# Side-chain replacements in a minibinder for a DUF433 protein

The target is a DUF433 domain-containing protein from Cyanophyceae.

Target sequence: MKRDSNMARLSDRTADACIAGTRIPVWVLVNARSNLGISESQLLYDYPTLTAIDLANAWIYAQVNPEEIATAIQENEAD

Starting binder sequence: SPSPIIILLEKLADGDIDKEELKEVIEKMDIEDAIDILQLYVESYENFLGIVDPDSDEAKIIKENLKILKELLEEAKKKAS

Computed backbone of the complex, before any changes:
């Protein structure tokens, strides 16, 4: 279960904050839950590389960085 | 430069929580910020224990980490009072 270091998940500043080892951006998960109404159980099913701990980390990252995540969603959903 | 909040989030995200390493980061933080983050993790881990298979390896990890987080939260609340 254990990936290498989690540093990349929360410190990857180059584009979007991502779950390490998966390259799934936090904003994608937040948008799916908040705007598309996809449940946490469904997200774990849809993204088989994610763990529940990964989702917990994503949600808390978004709560601590709300403007970053909102901006990322806006910039990627403008189409 | 990373704030103490970001450092704490990085260590918590690792999933291999070391109580003493977390204490060192928390000591550098505003105590109310530390309490807020620790509370968020406790609540989130309790939520996900209701979703994951209780016999899974992940449930075991969440339970072990949750014990450490609750100890740190209680210690932080005592310092804040």
């Amino acid at each position: 279960m254990k990936r290498d270091s989690n540093m990349a998940r929360l410190s990857d500043r180059t584009a979007d904050a991502c779950i390490a080892g998966t390259r799934i951006p936090v904003w994608v998960l937040v948008n799916a839950r908040s705007n598309l109404g996809i449940s946490e159980s469904q997200l774990l099913y849809d993204y088989p590389t994610l763990t529940a701990i990964d989702l917990a980390n994503a949600w808390i990252y978004a709560q601590v960085n709300p403007e970053e995540i909102a901006t990322a969603i806006q910039e990627n959903e403008a189409d | 430069s990373p704030s103490p909040i970001i450092i704490l989030l990085e260590k918590l995200a690792d999933g291999d929580i070391d109580k003493e390493e977390l204490k060192e980061v928390i000591e550098k933080m505003d105590i109310e910020d530390a309490i807020d983050i620790l509370q968020l993790y406790v609540e989130s881990y309790e939520n996900f224990l209701g979703i994951v298979d209780p016999d899974s390896d992940e449930a075991k990890i969440i339970k072990e980490n949750l014990k450490i987080l609750k100890e740190l939260l209680e210690e932080a609340k005592k310092k804040a009072s």

All structures and effects on binding here are computed, not measured, and may be mistaken.

## Glu10→Ala, Asp14→Asn and Asn47→Gln

Together, Glu10→Ala, Asp14→Asn and Asn47→Gln give a predicted loss, so the starting sequence remains the working design. In binder helix 3, Asn47 hydrogen-bonds to target Glu40, which the longer glutamine only brushes. In helix 1, Ala10 gives up a faint contact with target Asn6, and Asn14 gains one with target Ser5. The lost hydrogen bond is a plausible cause, though it is not tested separately.

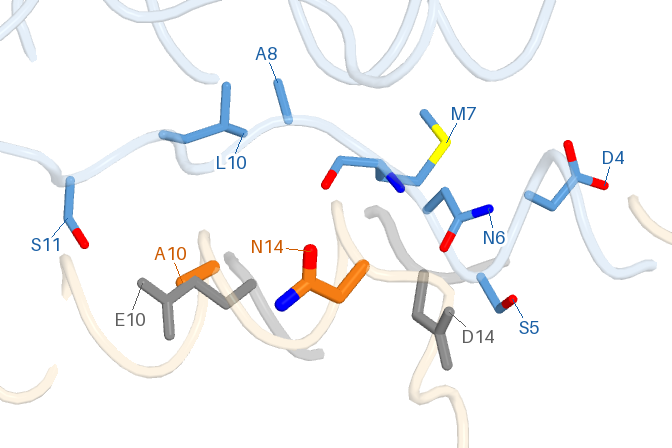
Asp14→Asn and Glu10→Ala near target Ser5 and Asn6, with old side chains gray, new ones orange and target residues blue. In every panel, a dashed line is a polar contact in that particular model; the discussion ignores those that don't recur across predictions.

## Leu40→Ile

With Leu40→Ile, the binder is far less likely to bind, by the model. Leu40 in helix 3 rests against target Ile60, whereas the variant has no reliable bound arrangement. Isoleucine is just as hydrophobic but branches next to the backbone, which may suit this helical site poorly. The working design keeps leucine.

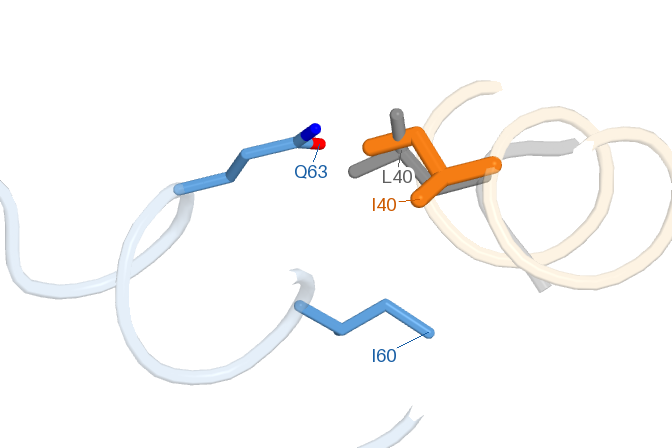
Leu40→Ile beside target Ile60 and Gln63.

## Asp14→Asn, Tyr41→Ser and Phe48→Pro

The variant carrying Asp14→Asn, Tyr41→Ser and Phe48→Pro ranks lower and is dropped. In helix 3, Phe48 lies against target Glu40, Ala52, Leu55, Ala56 and Trp59; proline reaches only Ala52. Ser41 loses the tyrosine's hydrogen bond to target Asn57 and most of its packing against Ile60, while binder Asn14 grazes target Met7 and Asn57.

The binder shifts: its Ser44 meets target Ile60, its Tyr45 hydrogen-bonds to target Asn57, and its Asn47 loses the bond to target Glu40. The new contacts probably cannot offset removing aromatic rings and putting proline in a helix.

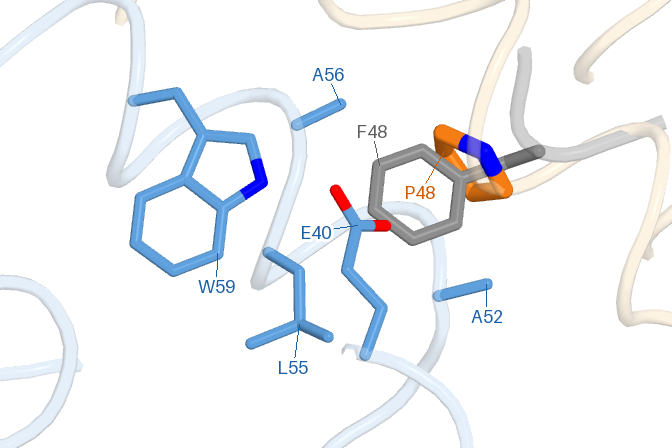
Phe48→Pro among target Glu40, Ala52, Leu55, Ala56 and Trp59.

## Tyr45→Ile

Tyr45→Ile is strongly disfavored by the calculation, and tyrosine stays. This helix 3 residue sits against target Ala56, and with isoleucine the binder cannot be placed with confidence. A broad ring may cover the small alanine in a way that a short, branched side chain cannot.

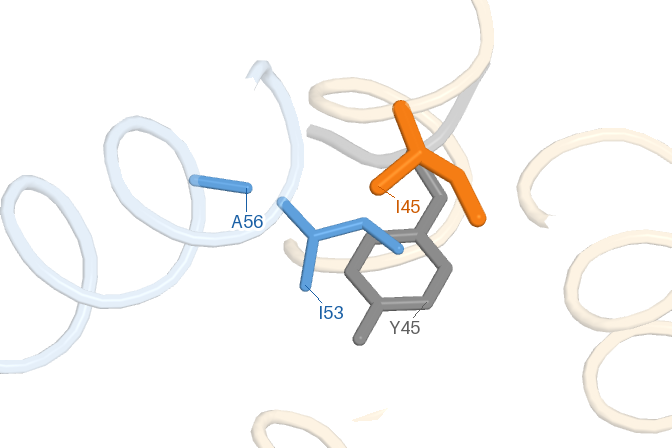
Tyr45→Ile near target Ile53 and Ala56.

## Leu9→Ile, Ala13→Tyr and Asp14→Glu

Combining Leu9→Ile, Ala13→Tyr and Asp14→Glu in helix 1 is expected to give a weaker binder. Position 9 loses its packing against target Val64. Position 13 trades a backbone hydrogen bond to target Asn57 for contact with Ile53, and binder Glu14 skims target Lys2 and Arg3.

As the binder moves, its Tyr45 also reaches target Ile53, but its Glu58 loses a hydrogen bond to target Thr51 and packing against Ala52 and Ile53. The bulky new tyrosine may force this movement. None of the replacements is kept.

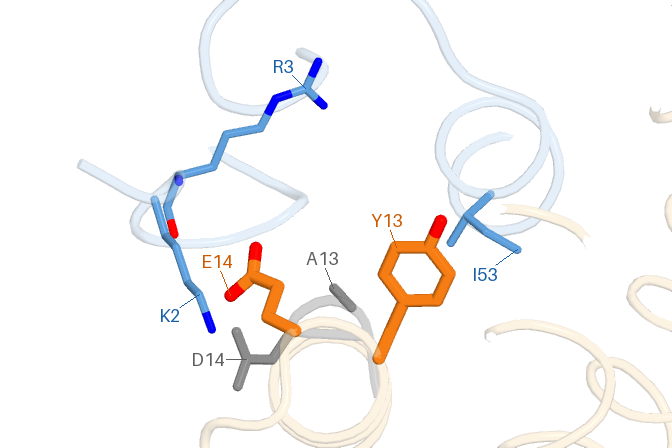
Ala13→Tyr and Asp14→Glu near target Lys2, Arg3 and Ile53, with the old binder laid onto the new pose.

## Ser44→Asp

A large predicted loss follows Ser44→Asp, which is discarded. Ser44 in helix 3 lightly touches target Ala56 and Ile60, and no dependable complex emerges with aspartate. Burying a charge beside these nonpolar side chains probably strips it of water without offering a partner in return.

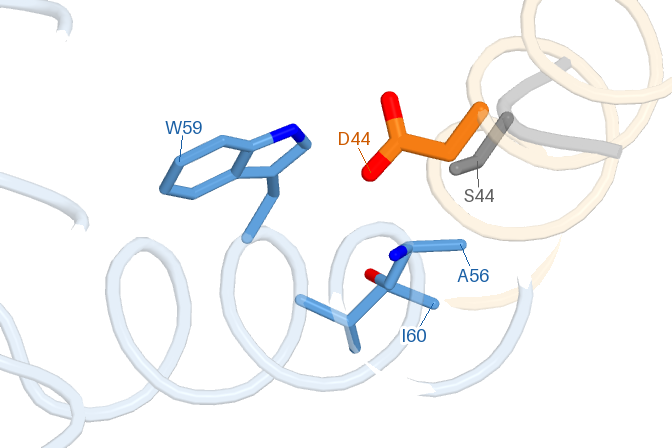
Ser44→Asp facing target Ala56, Trp59 and Ile60.

## Phe48→Leu, Glu58→Asp and Ala59→Gly

The calculation disfavors Phe48→Leu with Glu58→Asp and Ala59→Gly, so the working design stands. Leu48 retains only target Ala52 and Ala56 from the ring's contacts. In helix 4, Glu58 packs along target Thr51, Ala52 and Ile53, hydrogen-bonding to the threonine and to the backbone of the others; aspartate keeps just the bond to Ala52. Binder position 59 has no stable contact either way, although glycine could loosen the helix.

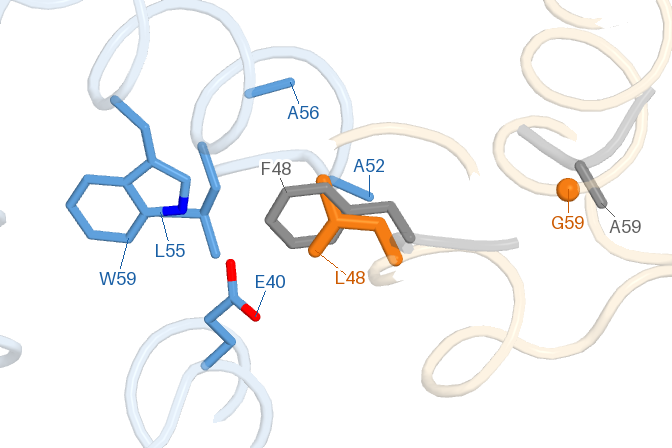
Phe48→Leu and Ala59→Gly, with target Ala52, Ala56 and Trp59.

## Ala13→Leu, Asp14→Val and Asp16→Trp

With Ala13→Leu, Asp14→Val and Asp16→Trp, the variant ranks far lower and is set aside. Leu13 presses against target Asn57 but lacks alanine's backbone hydrogen bond to it. Val14 meets target Arg3, while position 16, in a binder loop, still makes no lasting contact. Hydrophobic groups may be ill suited to these polar surroundings, but the contacts do not fully explain so large a drop.

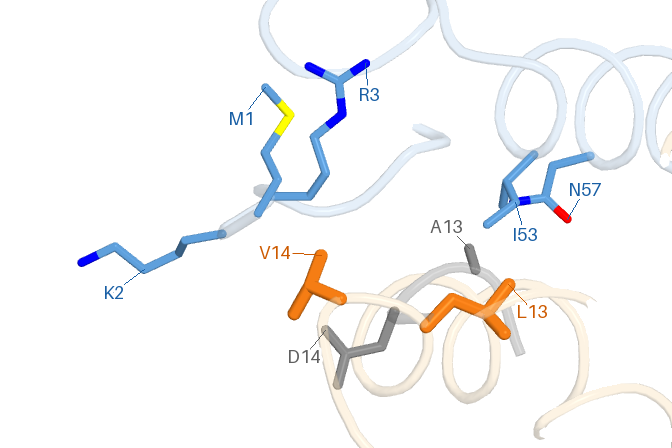
Ala13→Leu and Asp14→Val near target Arg3 and Asn57, with the old binder laid onto the new pose.

## Leu9→Lys, Glu10→Lys and Ile61→Leu

Leu9→Lys, Glu10→Lys and Ile61→Leu make binding less likely, by the model, and are not retained. Lys9 only grazes target Val64, Lys10 loses the light touch on target Asn6, and binder Leu40 no longer packs against target Ile60. Leu61 in helix 4 preserves the contact with target Ile53, so suspicion falls mainly on helix 1, where a charge now faces a hydrophobic patch.

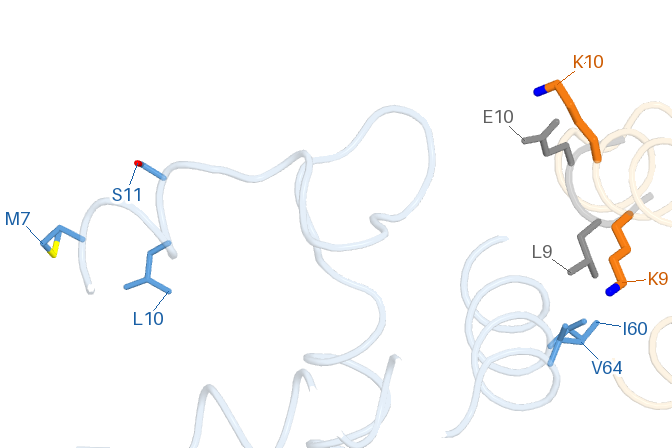
Leu9→Lys and Glu10→Lys near target Met7, Ile60 and Val64.

## Glu10→Ala, Phe48→Leu and Glu58→Gln

The set Glu10→Ala, Phe48→Leu and Glu58→Gln brings a large predicted loss and is rejected. There is no trustworthy pose from which to read new contacts. Leucine offers less surface than the Phe48 ring, and glutamine lacks the charge that probably strengthens the hydrogen bonds of Glu58. Both seem costlier than losing the marginal contact of binder Glu10.

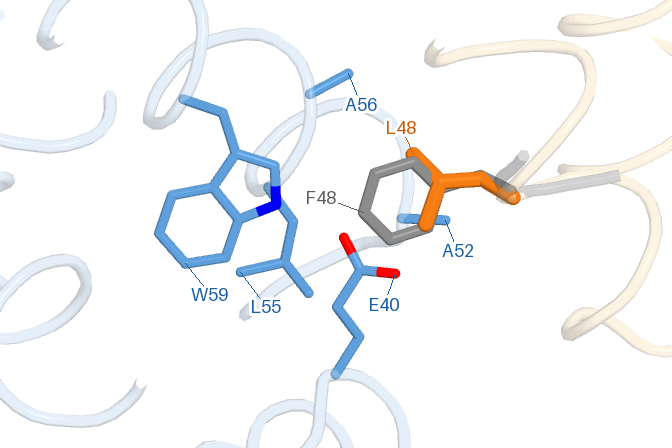
Phe48→Leu against target Glu40, Ala52, Leu55, Ala56 and Trp59.

## Asp16→Val, Asn47→Ile and Glu58→Ala

A much weaker binder is expected from Asp16→Val, Asn47→Ile and Glu58→Ala, leaving the working design unchanged. Its position on the target is uncertain. Asp16 has no stable contact to lose, but nonpolar side chains at 47 and 58 cannot reproduce the hydrogen bonds to target Glu40 and the Thr51–Ile53 segment, which is the likely cost.

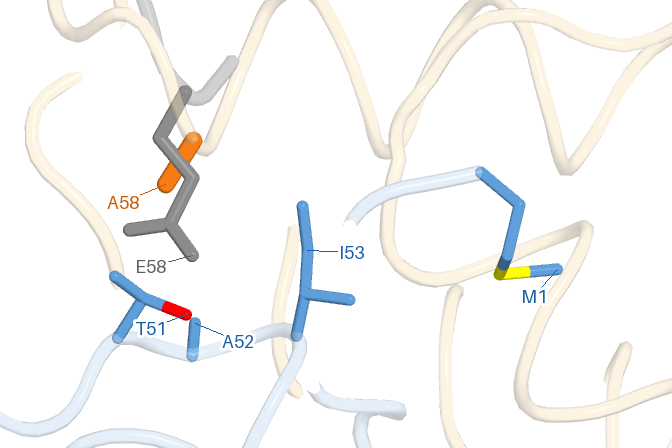
Glu58→Ala beside target Thr51, Ala52 and Ile53.

## Glu58→Asp

On its own, Glu58→Asp ranks lower, and glutamate stays. Aspartate holds the backbone hydrogen bond to target Ala52 but loses the bonds to Thr51 and Ile53, along with the packing. Because the charge is the same, reach appears to matter: glutamate's extra methylene lets its carboxylate settle at the start of the target helix.

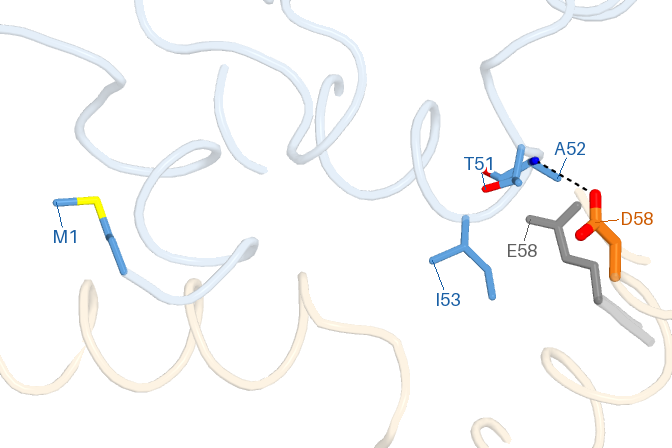
Glu58→Asp beside target Thr51, Ala52 and Ile53.

## Ile51→Trp

The calculation heavily disfavors Ile51→Trp, and it is not adopted. Ile51 in helix 3 leans on target Glu40, whereas the tryptophan variant finds no convincing placement. The indole ring may simply be too large for the space.

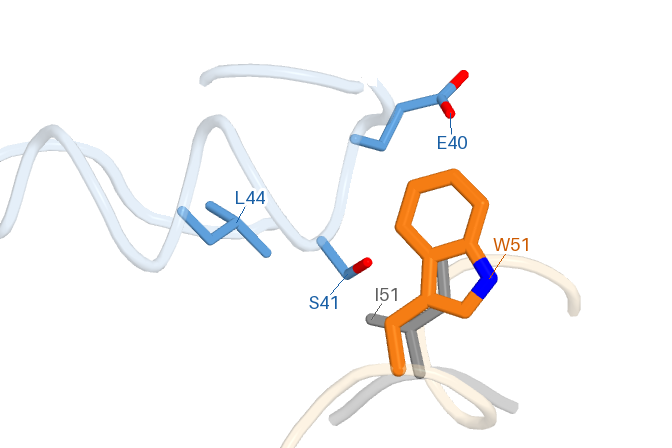
Ile51→Trp near target Glu40, Ser41 and Leu44.

## Asp14→Ser

Asp14→Ser gives a predicted gain and enters the working design. Aspartate at this helix 1 position has no persistent contact, while serine lightly touches target Ser5 and Asn6. A small, neutral polar group may fit more easily here, though such faint contacts explain little.

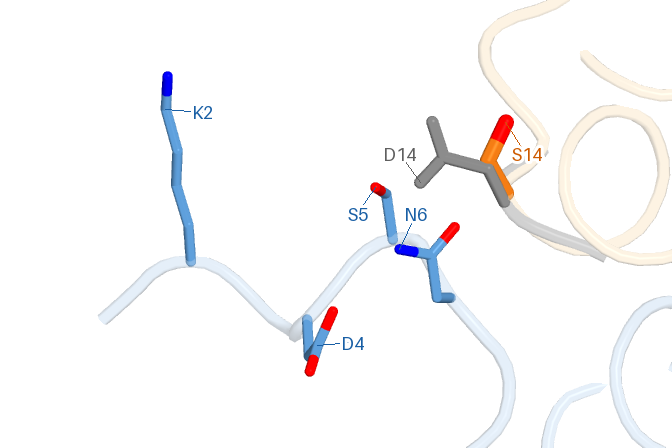
Asp14→Ser near target Asp4, Ser5 and Asn6.

## Leu40→Phe, Phe48→Trp and Ile51→Gln

Against the new working design, Leu40→Phe, Phe48→Trp and Ile51→Gln rank far lower and are dropped. The original helix 3 residues cover target Ile60, the patch around Ala56, and Glu40 with Ser41, respectively. The variant cannot be positioned reliably. Larger rings may crowd the interface, and glutamine may pack less well than isoleucine, but their effects cannot be separated.

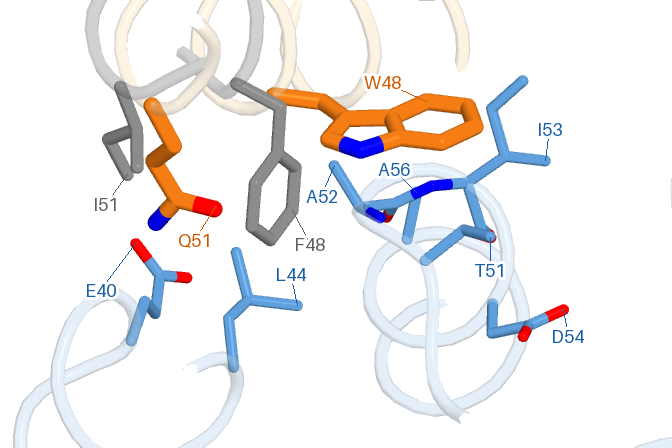
Phe48→Trp and Ile51→Gln near target Glu40, Leu44 and Ala52, with the variant laid onto the earlier design's pose.

## Ile5→Lys, Lys11→Leu and Ser14→Asp

Ile5→Lys, Lys11→Leu and Ser14→Asp leave the prediction essentially unchanged and are not carried forward. Positions 5 and 11 in helix 1 have no stable target contact before or after. Asp14 still grazes target Asn6 but no longer Ser5. Restoring aspartate might be expected to undo the earlier gain; the other replacements may compensate, but the contacts do not show how.

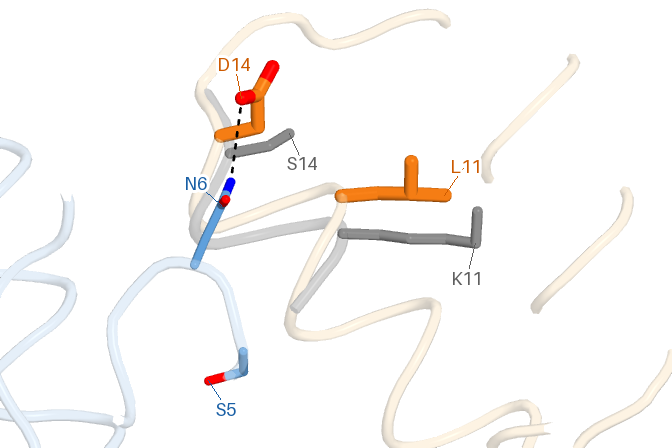
Ser14→Asp and Lys11→Leu, with target Ser5 and Asn6.

## Asp16→Glu, Leu40→Gly and Asn47→Arg

The variant with Asp16→Glu, Leu40→Gly and Asn47→Arg is more likely to bind, by the model, and becomes the working design. Arg47 turns the hydrogen bond with target Glu40 into a salt bridge, despite lying near the like charge of target Arg33. Gly40 only skims target Ile60 and Gln63, and loop residue 16 still has no steady partner.

Elsewhere, binder Asp36 gains a backbone hydrogen bond to target Gln63, binder Ile37 packs against target Val64, and binder Tyr41 reaches target Ala56, while binder Ile51 leaves target Glu40. Removing the leucine side chain may let helix 3 settle closer, but neither that nor the salt bridge can take sole credit.

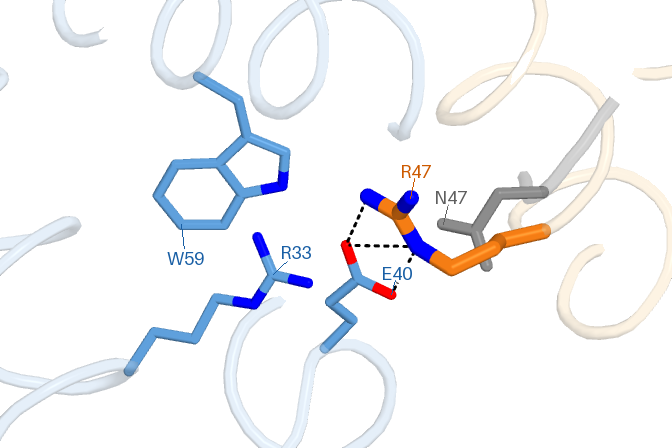
Asn47→Arg near target Arg33, Glu40 and Trp59.

## Ser14→Asn

Ser14→Asn ranks about level with the working design, which keeps serine. A slight contact with target Asn6 gives way to equally slight ones with Lys2, Arg3 and Ser5. This peripheral position seems to accept either small polar side chain.

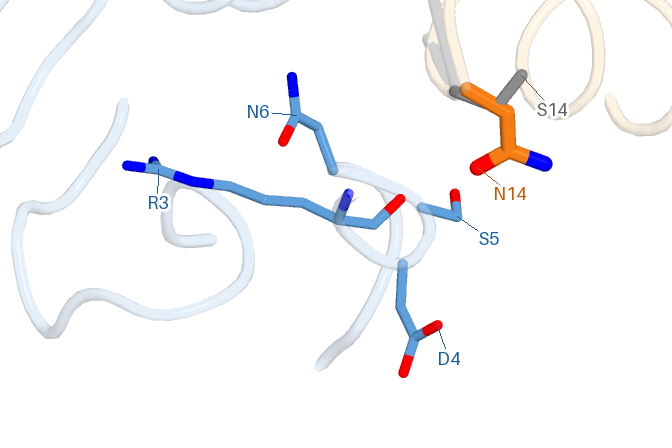
Ser14→Asn near target Arg3, Ser5 and Asn6.

## Arg47→Phe

Arg47→Phe is expected to make a much weaker binder, so arginine stays. Phenylalanine packs against target Glu40 but cannot form the salt bridge. Binder Tyr41 also loses contact with target Ala56, as does binder Ile51 with target Ser41. This single replacement suggests that pairing with the carboxylate outweighs any repulsion from target Arg33.

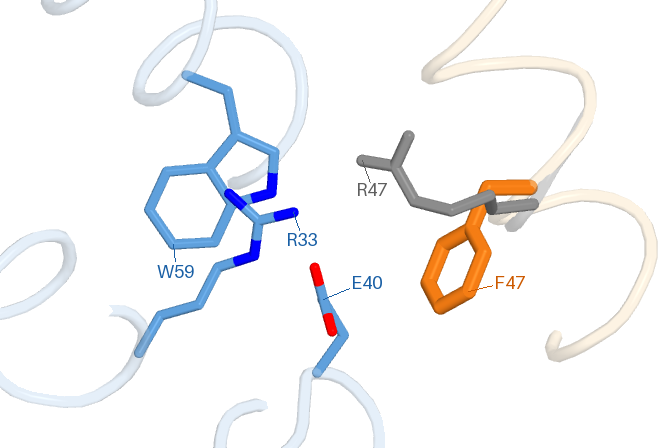
Arg47→Phe near target Arg33, Glu40 and Trp59.

## The resulting design and what the target wants

The best design carries Asp14→Ser, Asp16→Glu, Leu40→Gly and Asn47→Arg. It ranks far higher than the start, and its interface is predicted with confidence.

Final binder sequence: SPSPIIILLEKLASGEIDKEELKEVIEKMDIEDAIDILQGYVESYERFLGIVDPDSDEAKIIKENLKILKELLEEAKKKAS

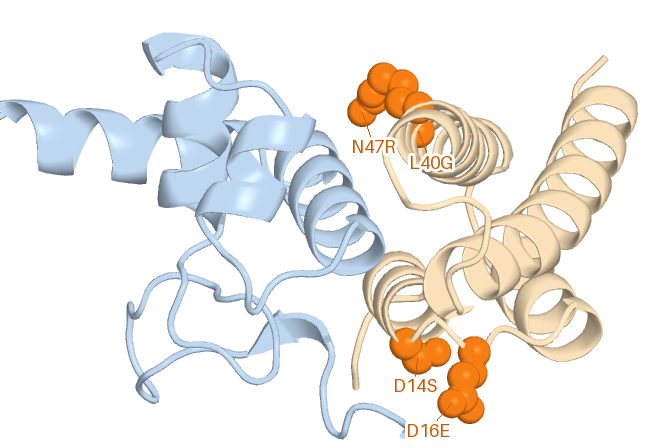
The whole final complex, with the target pale blue, the binder pale orange and side chains that differ from the start as orange spheres.

The predictions favor an aromatic face on binder helix 3. Phe48 covers target Glu40, Leu44, Ala52, Leu55, Ala56 and Trp59; Tyr45 rests on target Ala56; and Tyr41 spans target Ala56 and Ile60 while hydrogen-bonding to Asn57. Polar anchors flank this face: Arg47 pairs with target Glu40, and the long Glu58 side chain reaches target Thr51 and the backbone of Ala52 and Ile53.

Aliphatic binder residues complete the packing, with Leu9 and Ile37 on target Val64, Ile51 on target Ser41, and Ile61 and Ile62 on target Ile53. Small residues are favored at binder positions 13 and 44, and position 14 accepts serine or asparagine. Glycine suits position 40, at least alongside Glu16 and Arg47.

The calculations argue against isoleucine at binder position 40 or 45, aspartate at 44 or 58, phenylalanine at 47 and tryptophan at 51. Every variant that replaces Leu9, Ala13, Tyr41 or Phe48 is also disfavored, though always in combination with other replacements.